Researcher: The site on this bacterial RES domain-containing protein features a helical glutamate, surrounded in the starting antibody Fv by polar and aromatic side chains from both chains.

The target sequence is: MRTAWRIATDTPTYTADDPSGTGARITGGRWNRKGTPMVYAASSIALACLETLVHIGAGGLPLNRYLVRIDIPDDVWEAAGRLTAATAPIGWDAVPAGKVSLDAGEDWVAAGRSALLLVPSIVVPEEWNVLVNPAHAEAGRLGWGKVRRWVYDARYGGM

The starting Fv is: VH: EVQLQQPGPVLVKPGPSVKISCKASGFTFTDSSMHWVKQSHGKSLEWIGLVFPKDGKTYYNQQFKGKATLTVDTSSSTAYMDLNSLTSEDSAVYYCTRDDEDYFLFDVWGTGTTVTVSS VL: QIVLTQSPALMAASPGEKVTITCSVSSSSIFGLQHWYQQKSETSPKPWIYGTSNLASGVPVRFSGSGSGTSYSLTISSMEAEDAATYYCQQKDNYLRTFGGGTKLEIK

What holds them together?

Modeller: Every structure and outcome here is computed, with no measured affinity behind it. Numbering runs sequentially along each chain, not by an antibody scheme; binder residues carry VH or VL, and the rest belong to the target.

That glutamate, Glu78, forms a salt bridge with VL Arg97 and a hydrogen bond with VH Ser33. CDR-H2 covers nearby Asp74 and Asp75, acidic residues in CDR-H3 pair with Arg2, and CDR-H3 and CDR-L1 meet around Arg82.

Researcher: How does VL Ser29Asn, in CDR-L1, fare?

Modeller: It is expected to help, and this mutant becomes the baseline. Serine and asparagine both only graze Arg113, so the contacts do not explain the gain.

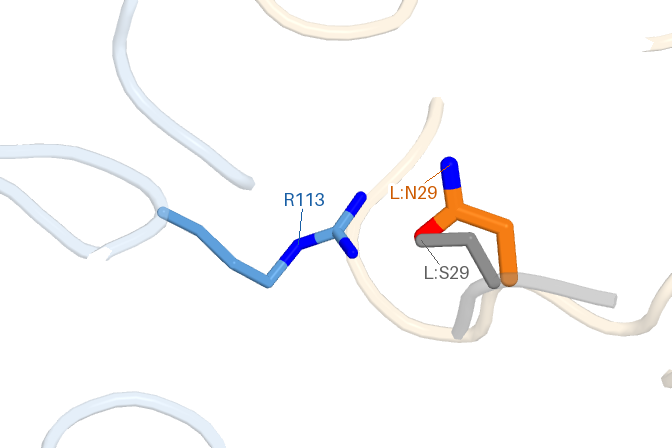
VL Ser29Asn near Arg113, with the old side chain gray, the new one orange and target residues blue. In every panel, a dashed line is a polar contact in that particular model; the description keeps to bonds found in a majority of the models.

Researcher: What about VH Leu50Tyr, in CDR-H2?

Modeller: That mutant ranks lower. Leucine sits at the edge of Glu78, whereas tyrosine lies against Pro12 and hydrogen-bonds to its backbone, with the Fv in a different pose. The larger ring may not fit the original arrangement, so leucine stays.

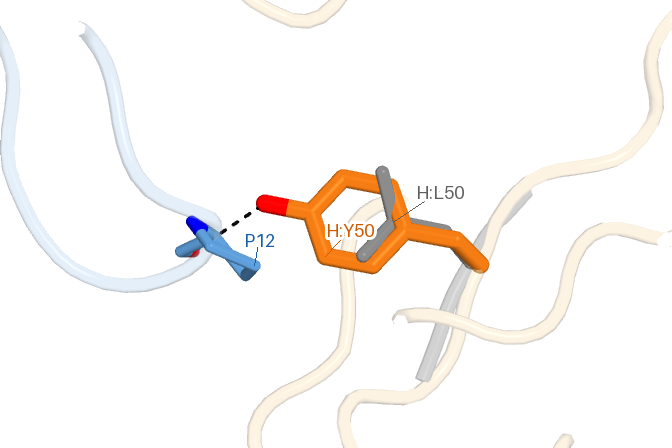
VH Leu50Tyr with Pro12, the old binder laid onto the new pose.

Researcher: And VL Asp93Ile, in CDR-L3?

Modeller: It is predicted to be very harmful and is dropped. The aspartate, salt-bridged to Arg113 in the starting design, only brushes it in the baseline. With isoleucine, the complex cannot be placed reliably. Perhaps the negative charge or the loop's shape matters, but so faint a contact cannot settle that.

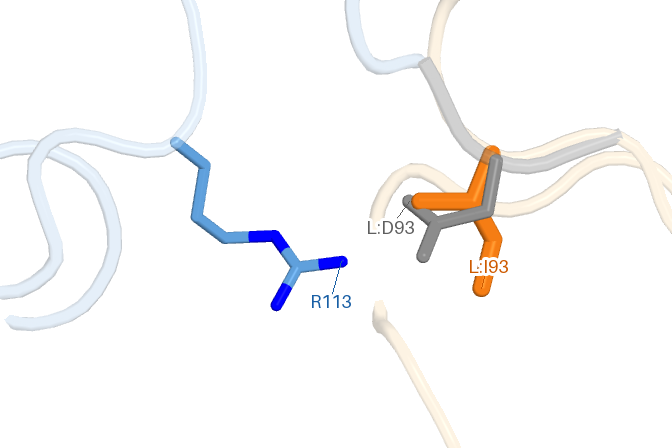
VL Asp93Ile near Arg113, the mutant laid onto the earlier design's pose.

Researcher: What does VL Asn29Tyr do?

Modeller: The ranking hardly changes, so asparagine remains. Tyrosine rests against Arg113 more fully, and VL Phe31 gains Ala104. However, VL Phe31 loses Arg113 and VL Ile30 loses Pro89, which suggests that the loop simply trades contacts.

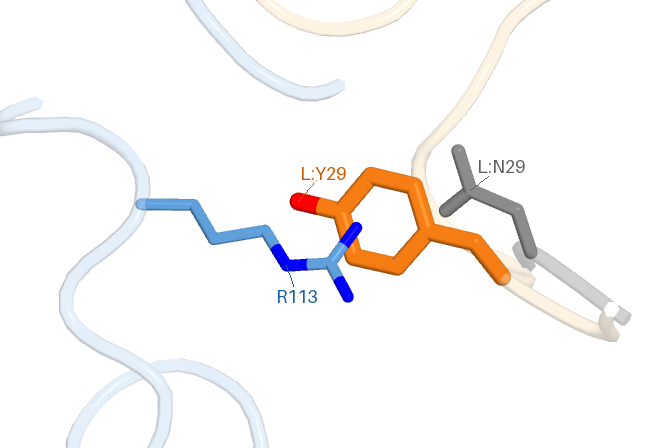
VL Asn29Tyr beside Arg113.

Researcher: How about VL Gly32Ser, further along CDR-L1?

Modeller: It is predicted to be harmless, but brings no gain and is not kept. Both residues make only glancing contact with Arg82, so the added hydroxyl apparently finds little to do.

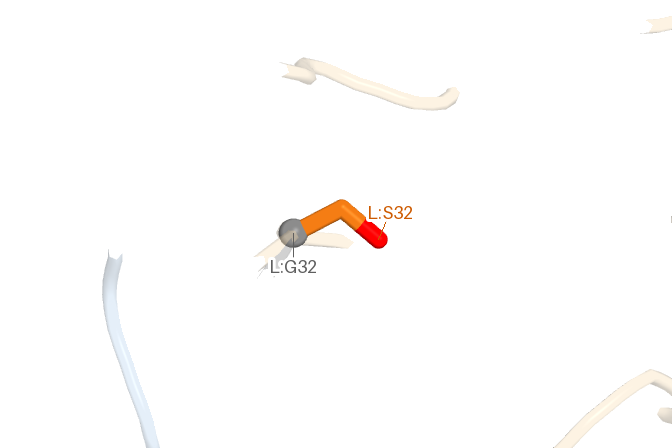
VL Gly32Ser, with no target residue close enough to be drawn.

Researcher: And its neighbour, with VL Leu33Trp?

Modeller: This mutant is expected to be a weaker binder, and leucine stays. Leucine lies against Arg82. Tryptophan keeps that contact, reaches Gly81 and Leu118, and hydrogen-bonds to the Ala80 backbone. Meanwhile, the backbone hydrogen bond between VH Asp102 and Arg82 disappears. The large ring may disturb the fit around Arg82 by more than its extra contacts repay.

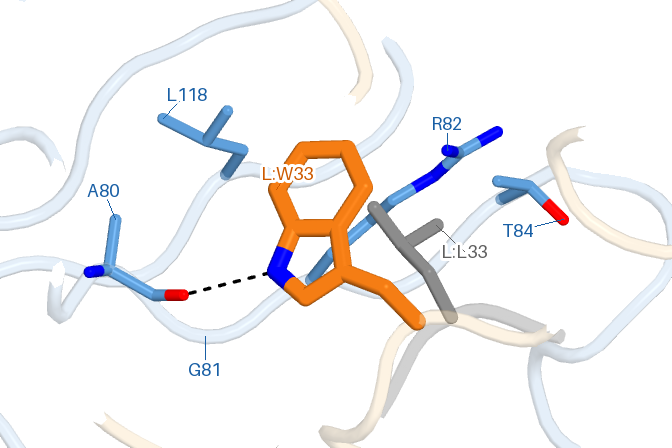
VL Leu33Trp with Ala80, Gly81, Arg82, Thr84 and Leu118.

Researcher: What happens with VH Phe52Leu, in CDR-H2?

Modeller: It ranks far lower and is set aside. Phenylalanine spans Asp74, Asp75 and Glu78, while leucine reaches only Asp75. VH Leu50 now leans on Glu78, evidently without compensating. A broad, flat ring seems suited to covering the carbon portions of these acidic side chains.

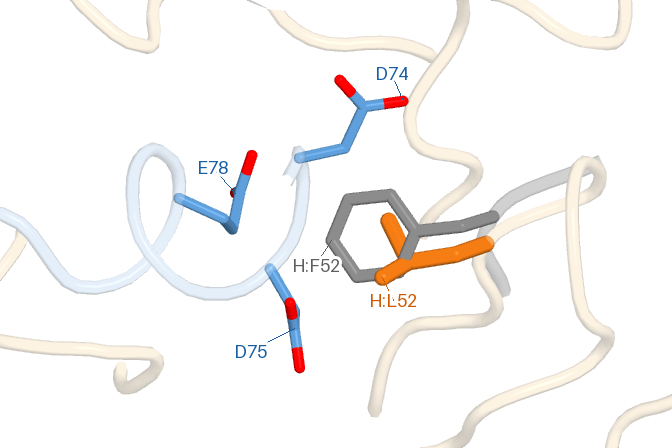
VH Phe52Leu with Asp74, Asp75 and Glu78.

Researcher: And VL Tyr95Leu, in CDR-L3?

Modeller: The mutant is expected to be a stronger binder, and it becomes the baseline, carrying VL Asn29 with it. Tyrosine touches Asp75, Glu78 and Ala79 and hydrogen-bonds to the Asp75 backbone. Leucine gives up Asp75 but keeps Glu78 and Ala79. A compact nonpolar side chain may sit more comfortably against this helix, though the contacts alone do not show why.

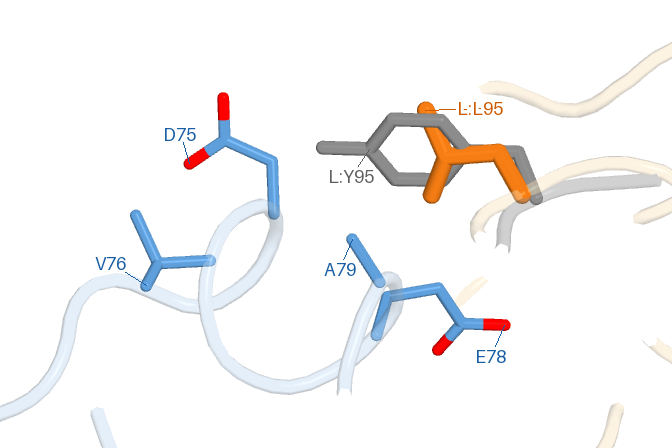
VL Tyr95Leu with Asp75, Val76, Glu78 and Ala79.

Researcher: What about VL Lys92Leu, in the same loop?

Modeller: That is expected to hurt badly, so lysine remains. Its amino group hydrogen-bonds to the backbone of Glu78 and Ala80, where the helix gives way to a loop. Leucine has no side-chain donor and makes no lasting contact. CDR-H3 changes too: VH Tyr103 no longer rests against Arg82 and takes over Trp128 from VH Asp102. The lysine probably anchors this region through exposed backbone carbonyls.

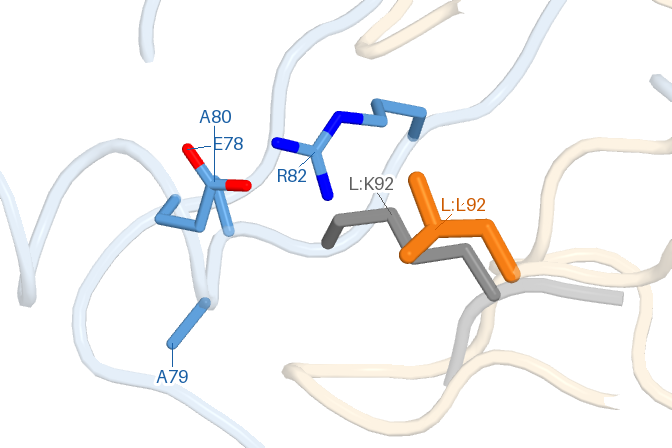
VL Lys92Leu with Glu78, Ala79, Ala80 and Arg82.

Researcher: How does VL Leu33Tyr compare with the baseline?

Modeller: It ranks much lower and is not adopted. Tyrosine lies against Arg82 just as leucine does, so the contacts leave the drop unexplained. Together with the tryptophan result, it suggests that large aromatic rings suit this position poorly.

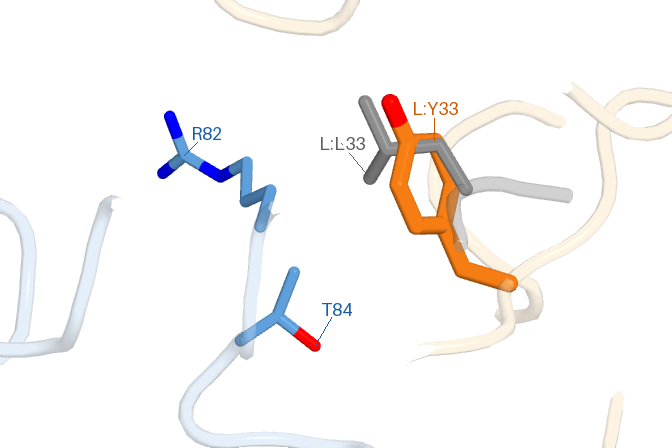
VL Leu33Tyr with Arg82 and Thr84.

Researcher: And VL Ser53Tyr, in CDR-L2?

Modeller: It is predicted to be neutral, and serine stays. Serine skims Ala86, whereas tyrosine settles against Ala86 and Thr87. VH Glu101 also nestles against Arg2, and VH Tyr103 against Thr84. The added contact surface apparently contributes little.

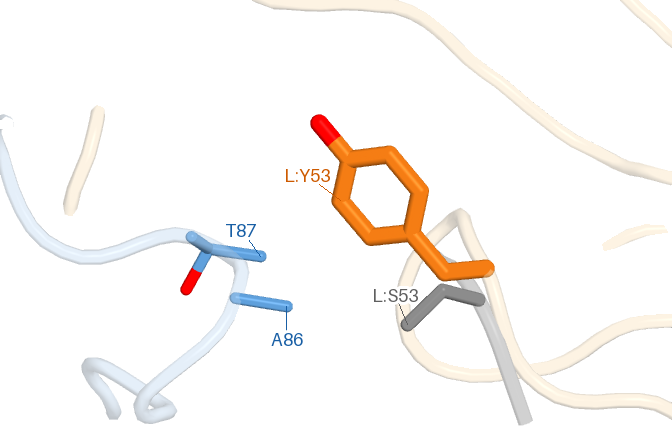
VL Ser53Tyr with Ala86 and Thr87.

Researcher: What comes of VH Tyr59Lys, in CDR-H2?

Modeller: The replacement is predicted to be harmful and is discarded. Tyrosine both rests against Asp75 and hydrogen-bonds to it. Lysine could in principle pair with an aspartate, but here it finds no stable partner and the pose changes. The rigid ring and its hydroxyl probably supply a fit that charge alone cannot.

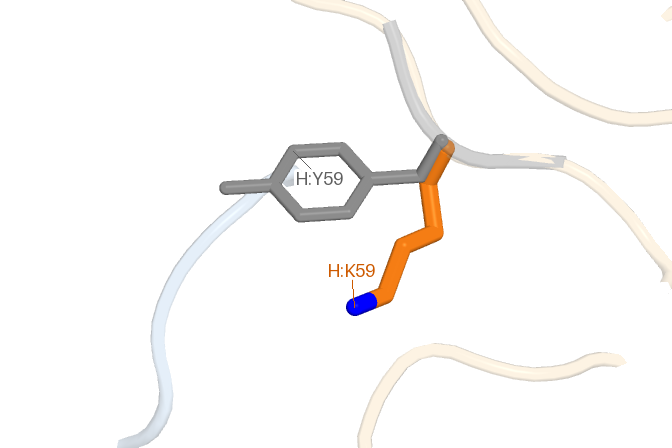
VH Tyr59Lys, the old binder laid onto the new pose, with no target residue close enough to be drawn.

Researcher: What about VH Tyr103Phe, in CDR-H3?

Modeller: This mutant ranks about level with the baseline, which keeps tyrosine. Phenylalanine loses the hydrogen bond to Arg82 but still lies against it, so the hydroxyl appears dispensable.

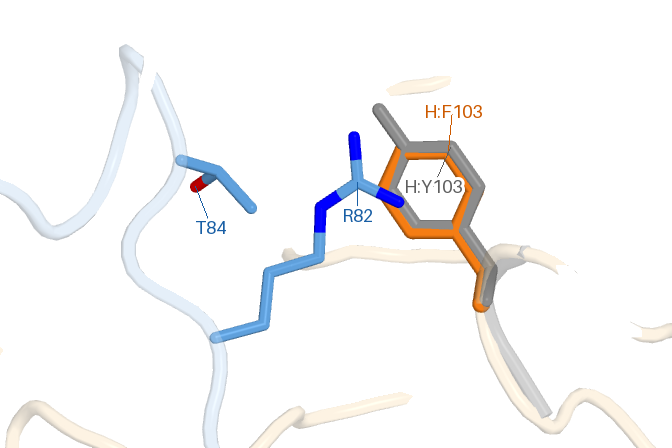
VH Tyr103Phe with Arg82 and Thr84.

Researcher: And VH Lys54Arg, in CDR-H2?

Modeller: It is expected neither to help nor to hurt, and lysine stays. Arginine preserves the salt bridge to Asp74 and adds close contact with that residue and Met1. Either positive side chain seems to serve.

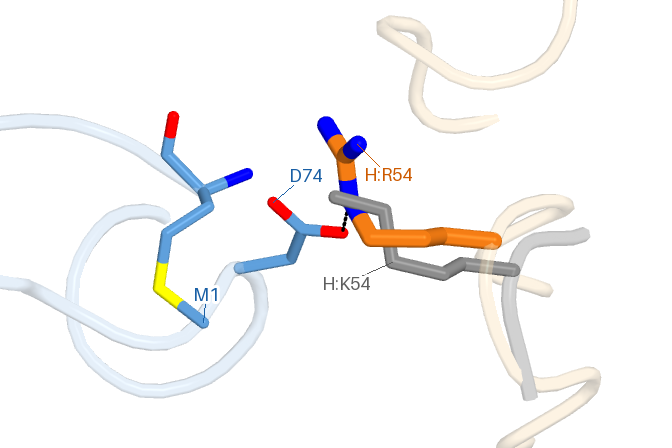
VH Lys54Arg with Met1 and Asp74.

Researcher: How does VL Asn94Ile, in CDR-L3, do?

Modeller: The ranking is essentially unchanged, so asparagine remains. It touches Ala79 and hydrogen-bonds to the Arg113 backbone. Isoleucine keeps Ala79 and exchanges that bond for nonpolar contact with Arg113, apparently an even trade.

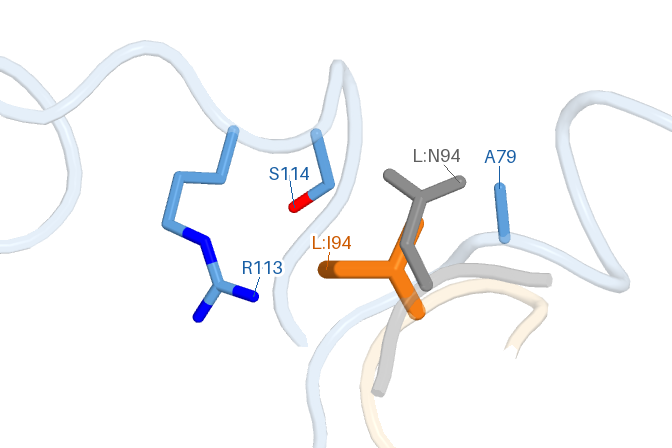
VL Asn94Ile with Ala79, Arg113 and Ser114.

Researcher: And VL Thr52Glu, in CDR-L2?

Modeller: No real difference is predicted, and threonine is retained. Threonine touches Thr87. Glutamate keeps that contact, reaches Ala86 and hydrogen-bonds to Thr84, while VL Ile30 gains a backbone hydrogen bond with Thr87. Such bonds may only replace ones otherwise made with water.

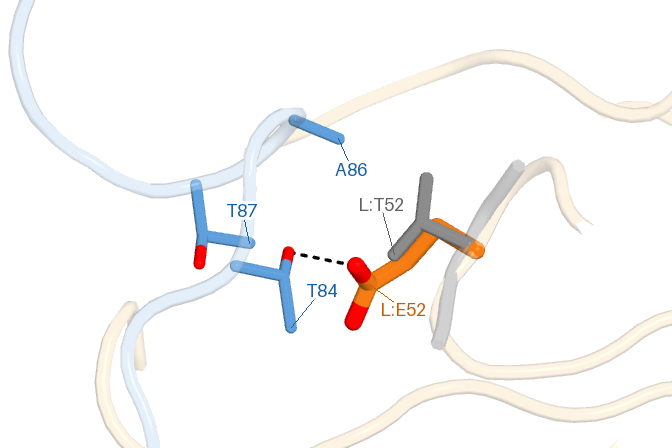
VL Thr52Glu with Thr84, Ala86 and Thr87.

Researcher: Which design is best overall?

Modeller: The one carrying VL Ser29Asn/Tyr95Leu. It ranks far higher than the starting design, and its interface is predicted with confidence.

Its sequence is: VH: EVQLQQPGPVLVKPGPSVKISCKASGFTFTDSSMHWVKQSHGKSLEWIGLVFPKDGKTYYNQQFKGKATLTVDTSSSTAYMDLNSLTSEDSAVYYCTRDDEDYFLFDVWGTGTTVTVSS VL: QIVLTQSPALMAASPGEKVTITCSVSSSNIFGLQHWYQQKSETSPKPWIYGTSNLASGVPVRFSGSGSGTSYSLTISSMEAEDAATYYCQQKDNLLRTFGGGTKLEIK

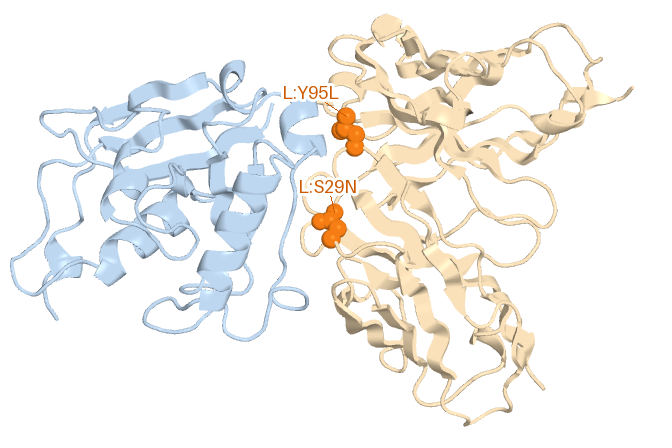
The whole final complex, with the target pale blue, the binder pale orange and the side chains that differ from the start as orange spheres.

Researcher: What does this target want from a binder?

Modeller: The predictions favor a close fit along the stretch from Asp74 to Arg82. That means an aromatic ring at VH 52 across Asp74, Asp75 and Glu78, tyrosine at VH 59 against Asp75, and lysine at VL 92 for the backbone of Glu78 and Ala80. Leucine is preferred to the aromatics tried at VH 50, VL 33 and VL 95. Aspartate at VL 93 and asparagine at VL 29 are also favored, for less clear reasons.

VH 54 accepts lysine or arginine opposite Asp74, and VH 103 accepts tyrosine or phenylalanine against Arg82. VH Ser33 and VL Arg97 at Glu78, VH Glu101 and VH Asp102 at Arg2, and VL Phe31 against Leu83, Trp108 and Leu117 persist in the final model, though no mutant tests them.

The predictions argue against shrinking the ring at VH 52, swapping VH Tyr59 for lysine, making VL 92 or VL 93 nonpolar, or putting large rings at VH 50 or VL 33. Extra contacts from CDR-L2 to the loop around Thr87 bring no expected gain.